# Side-chain swaps in a nanobody modelled against an IS200-like transposase domain

The target is a transposase IS200-like domain-containing protein: MSRYRRSQTPGATYFFTVVTYRRQAILCEAPIREALRNAIAAVRTKRPFTIDAWVLLPDHLHTIWTLPPGDADFATRWAVIKRQVSVACANEYRRADWIGPSKQKHRESTLWQRGYWEHQIRDENDFTRHMDYMHFNPVKHGYCKQVCEWPFSTFHRYVEQGVYSLDWGGGHVDDNLVAGE

The starting binder is a 126-residue nanobody (VHH): EVQLVESGGGVVQPGGSLRLSCAASGFIFSKRALYWYRQAAGIERELIASISSQGETVYVDSVKGRFTISRDNSENTMYLQMNSLRAEDTGLYYCARYPVDPDNDTDDFDDFYMYWGQGTLVTVSS

Numbering is sequential along each chain and follows no antibody scheme. All structures and outcomes here are computed, and none has been tested in the laboratory.

The nanobody's CDR1, CDR2 and framework initially meet the loops and helices between target K145 and D167. Its acidic, aromatic CDR3 also reaches target R33, R37 and W54. Each design alters the parent sequence, meaning the best one so far.

## 1. R32→Y, E56→K and D111→Y

R32 in CDR1 forms a salt bridge with target E160, as D111 in CDR3 does with target R157. E56 in CDR2 hydrogen-bonds to the backbone of target L166. The design ranks worse. Y111 lies against target W54, S153 and T154, but this packing probably cannot repay the lost salt bridges and hydrogen bond.

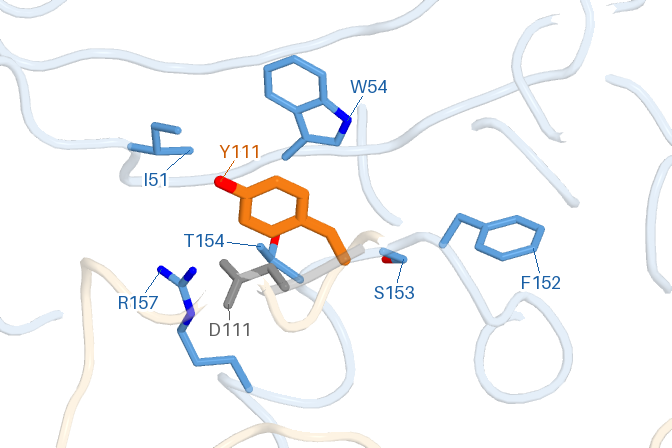
D111→Y beside target W54, T154 and R157, with the old side chain gray, the new one orange and target residues blue. Here and below, any dashes link polar atoms that lie close in one sampled model; the description keeps to bonds found in a majority of the models.

## 2. R32→Y, E56→W and V58→F

Aromatic rings replace R32, E56 and V58, a CDR2 residue nestled against target C148, L166 and D167. The combination is predicted to be severely damaging. The nanobody cannot be placed reliably, so crowding around target L166 is only a possible explanation.

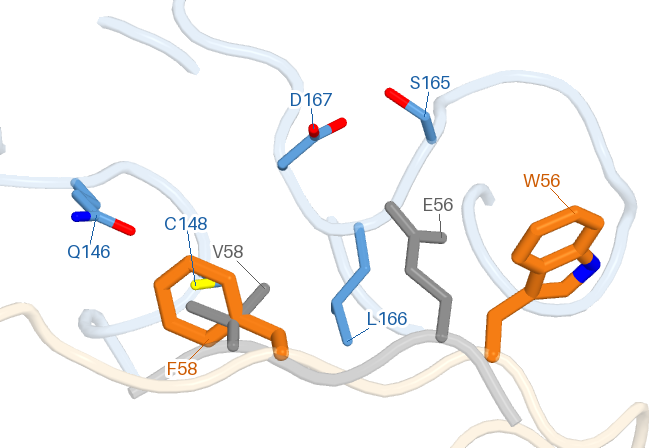
V58→F and E56→W near target C148, L166 and D167.

## 3. S52→D, V100→Y and T106→P

S52 in CDR2 grazes target L166. In CDR3, V100 rests on target R157 and T106 has no consistent partner. The design ranks better and becomes the parent sequence.

Y100 keeps the contact with target R157 and hydrogen-bonds to target Q161, while the P106 backbone bonds to that same arginine. D52 settles against target L166 as E56 leaves it. Tyrosine's reach and proline's stiffening of the loop may both help, though neither is tested alone.

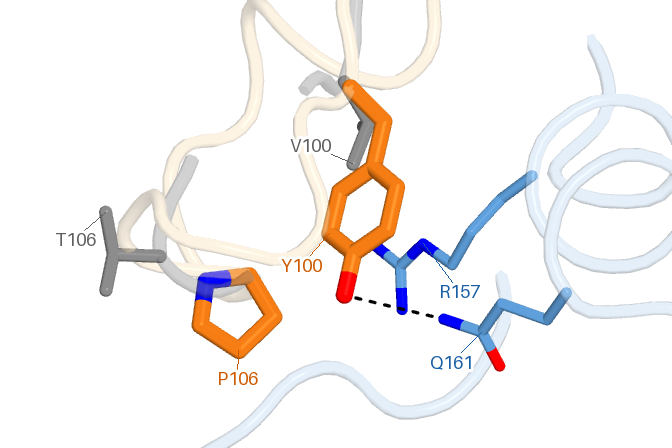
V100→Y and T106→P with target R157 and Q161.

## 4. Y59→R, P106→D and D110→N

The backbones of Y59 in CDR2 and P106 hydrogen-bond to target Q146 and R157 respectively, and D110 in CDR3 pairs with target R37. The swaps are predicted to be tolerated, with essentially no change in rank, and are not kept. These polar links fade while D111 gains contact with target T154, suggesting that they are dispensable here.

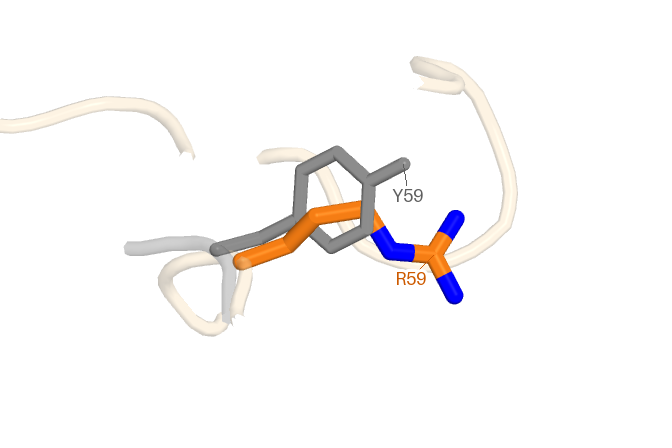
Y59→R, with no target residue near enough to draw.

## 5. Y98→R, N104→T and D105→P

Within CDR3, Y98 lies against target H156 and R157, N104 makes no lasting contact, and D105 skims target R44. This design is expected to be a much weaker binder. No dependable complex emerges, but adding an arginine and removing an acid may suit this basic surface poorly.

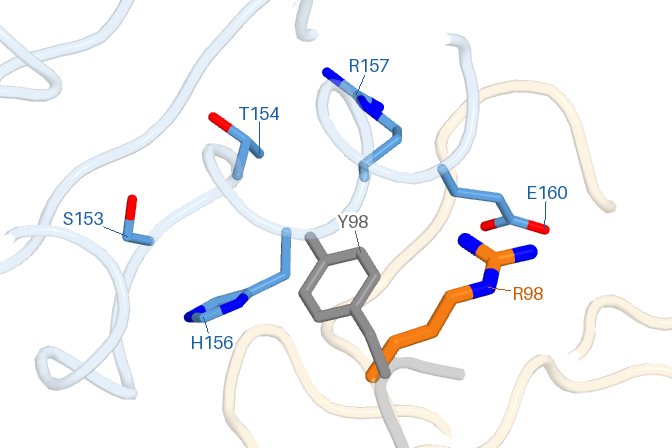
Y98→R near target H156, R157 and E160.

## 6. R32→Y, A33→I and D105→P

In CDR1, R32 engages target E160 by charge, and A33 does so through packing and a backbone hydrogen bond. D105 lies at the edge of target R44. The design ranks far worse. I33 keeps the backbone bond and adds contacts with target V159 and L166, so the lost R32 salt bridge or the constraint of P105 seems a likelier cause.

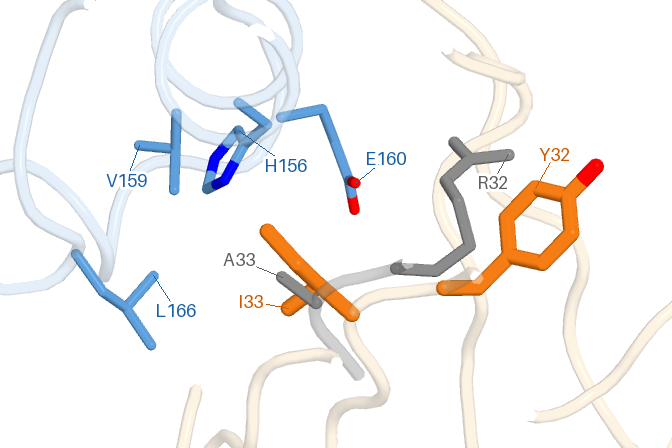
A33→I and R32→Y beside target V159, E160 and L166.

## 7. R32→Y, Y98→R and D105→P

These swaps replace partners of target E160 (R32) and of target H156 and R157 (Y98), along with the peripheral D105. They are predicted to weaken binding greatly. R98 hydrogen-bonds to target H156, but binder Y35 and M114 stop packing there, and Y32 finds no partner. The new bond apparently cannot offset these losses.

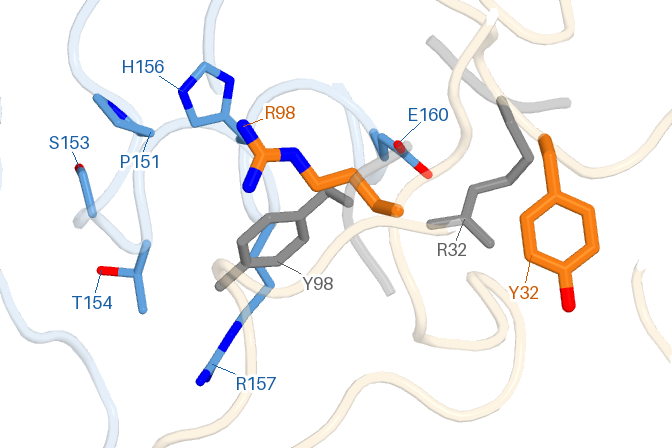
Y98→R and R32→Y around target H156, R157 and E160.

## 8. A33→P, Y100→L and Y113→F

A33 bonds to target E160, Y100 meets target R157 and Q161, and Y113 in CDR3 leans on target R33 and F152. The design ranks far worse, and its placement is uncertain. Each swap removes a hydrogen-bond donor, either a backbone NH or a hydroxyl, although no contacts are available to show which matters.

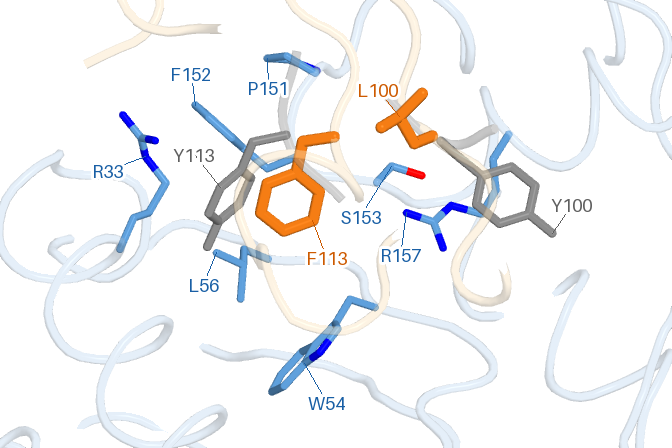
Y113→F and Y100→L with target R33, F152 and R157.

## 9. A33→Y, V58→M and F112→Q

A33 adjoins target E160, V58 covers the patch around target C148, and F112 in CDR3 touches target I51 and W54. The changes are predicted to be highly damaging and leave no trustworthy binding geometry. Added bulk at the small positions could be responsible, as could a polar amide facing hydrophobic residues.

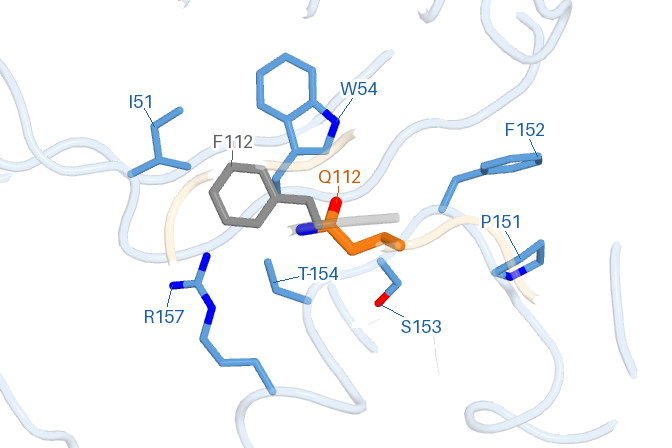
F112→Q near target I51, W54 and F152.

## 10. Y59→F, D107→S and M114→D

The Y59 backbone bonds to target Q146. In CDR3, D107 forms a salt bridge with target R44 and bonds to the backbone of target I51, while M114 touches target P151 and H156. Much weaker binding is expected.

F59 preserves its backbone bond and D114 pairs with target R33, but S107 only brushes target R44, and Y98 slips off target R157. Losing the D107 network plausibly outweighs the new salt bridge.

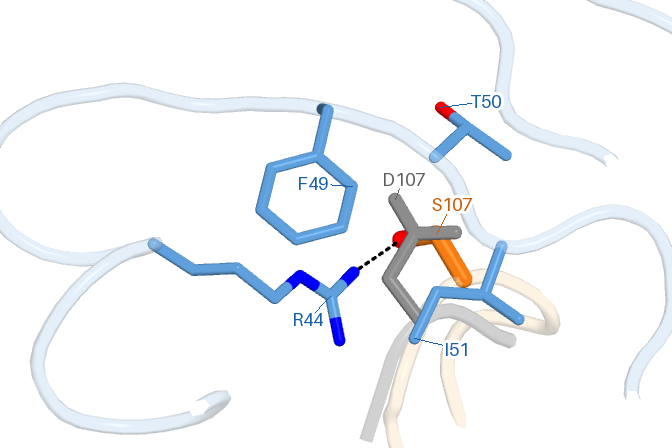
D107→S beside target R44, T50 and I51.

## 11. Y98→V, D107→N and Y113→F

Y98 contacts target H156 and R157, D107 pairs with target R44, and Y113 meets target R33 and F152. The design ranks far below the parent sequence. Its position on the target is unresolved, so blaming the missing ring, charge or hydroxyl would be conjecture.

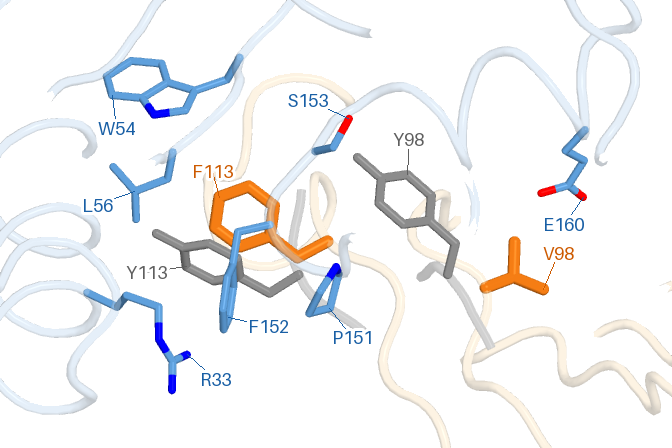
Y113→F and Y98→V with target R33, F152 and E160.

## 12. R32→L, I51→L and V58→E

R32 pairs with target E160, the binder's I51 in CDR2 lightly touches target L166, and V58 sits against target C148, L166 and D167. The swaps are predicted to weaken binding sharply. No reliable arrangement is found, but leucine cannot form a salt bridge, and E58 might repel target D167.

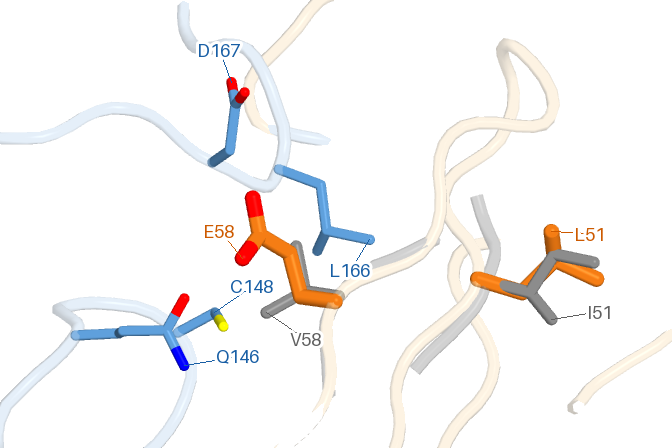
Binder V58→E and I51→L, overlaid on the parent's pose, near target C148, L166 and D167.

## 13. A33→I, D110→L and M114→K

A33 contacts target E160, D110 pairs with target R37, and M114 rests on target P151 and H156. The combination is predicted to be advantageous and becomes the parent sequence.

I33 retains the backbone bond and reaches target V159, L110 lies against target R37 and W54, and K114 has no stable partner. Elsewhere, D108 gains a salt bridge with target R157. Broader nonpolar packing may explain the gain, though no swap is isolated. Since design 6 also carries I33, its other swaps now look more suspect.

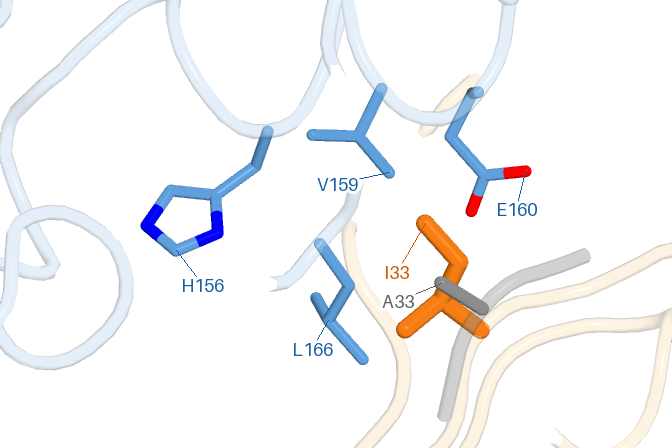
A33→I beside target V159 and E160.

## 14. Y98→R, N104→T and D105→P

The swaps of design 5 recur in the new parent sequence, where Y98 still meets target H156 and R157, N104 remains free, and D105 pairs with target R37. The design ranks worse. R98 bonds to the backbones of target P151 and S153, but the D105 salt bridge disappears, as does the bond from P106 to target R157. CDR3 may be rearranging unfavorably.

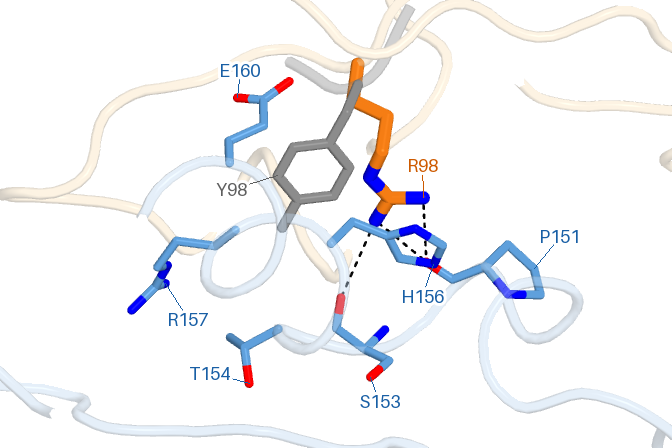
Y98→R among target P151, S153, H156 and R157.

## 15. R32→Y, D52→S and Y113→K

R32 pairs with target E160, D52 now only grazes target L166, and Y113 lies on target R33 and F152. This is expected to be a far weaker binder. S52 packs against target L166, but Y32 scarcely reaches target E160 and K113 disengages. Lysine probably suits this spot poorly, lacking a ring and sharing the nearby arginine's charge.

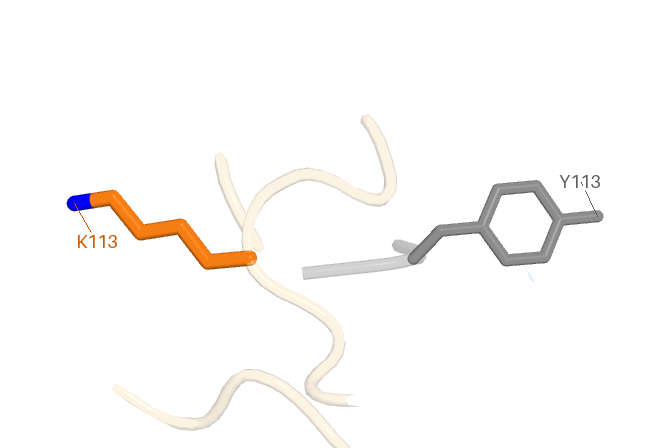
Y113→K, with the parent binder overlaid on the new pose and no target residue near enough to draw.

## 16. R32→Y, Y98→R and F109→D

R32 and Y98 face target E160, H156 and R157, while F109 in CDR3 spans target I51, W54, T154 and R157. The design ranks far worse. D109 forms a salt bridge with target R157, but D108 loses its own, and R98 bonds to the backbone of target P151. These exchanges probably cannot replace the phenylalanine's packing and the R32 salt bridge.

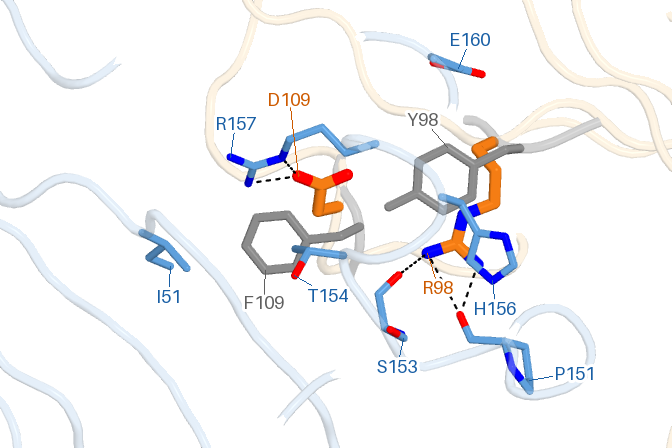
Y98→R and F109→D near target I51, T154, H156 and R157.

## What the target favors

Design 13 is the best overall and ranks far better than the start, with a confidently predicted interface. It carries A33→I, S52→D, V100→Y, T106→P, D110→L and M114→K.

Its sequence is: EVQLVESGGGVVQPGGSLRLSCAASGFIFSKRILYWYRQAAGIERELIASIDSQGETVYVDSVKGRFTISRDNSENTMYLQMNSLRAEDTGLYYCARYPYDPDNDPDDFLDFYKYWGQGTLVTVSS

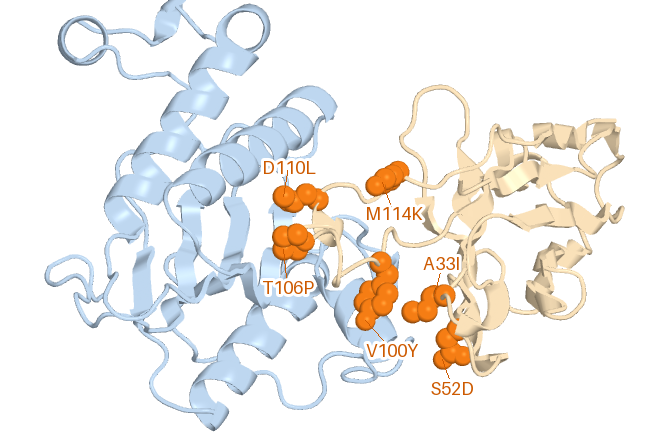
The final complex, with the target pale blue, the binder pale orange and side chains that differ from the start as orange spheres.

The predictions favor complementary charges around nonpolar packing, although the swaps always come in groups and individual roles remain inferences. Binder R32 pairs with target E160, and framework D61 with target K145. The CDR3 aspartates at 105, 107, 108 and 111 face target R37, R44 and R157.

Aromatic residues carry much of the packing: binder Y35, Y98, Y100 and F112 gather around target H156 and R157, F109 covers target I51 and W54, and Y113 meets target R33 and F152. Aliphatic side chains appear to suit binder positions 33 and 110, with a compact valine at 58.

The predictions disfavor every combination that replaces binder R32, Y98 or Y113, enlarges V58, neutralizes D107, puts proline at 105, or makes F109 or F112 polar. A new hydrogen bond or salt bridge is not expected to rescue a design that gives up this packing and charge pairing.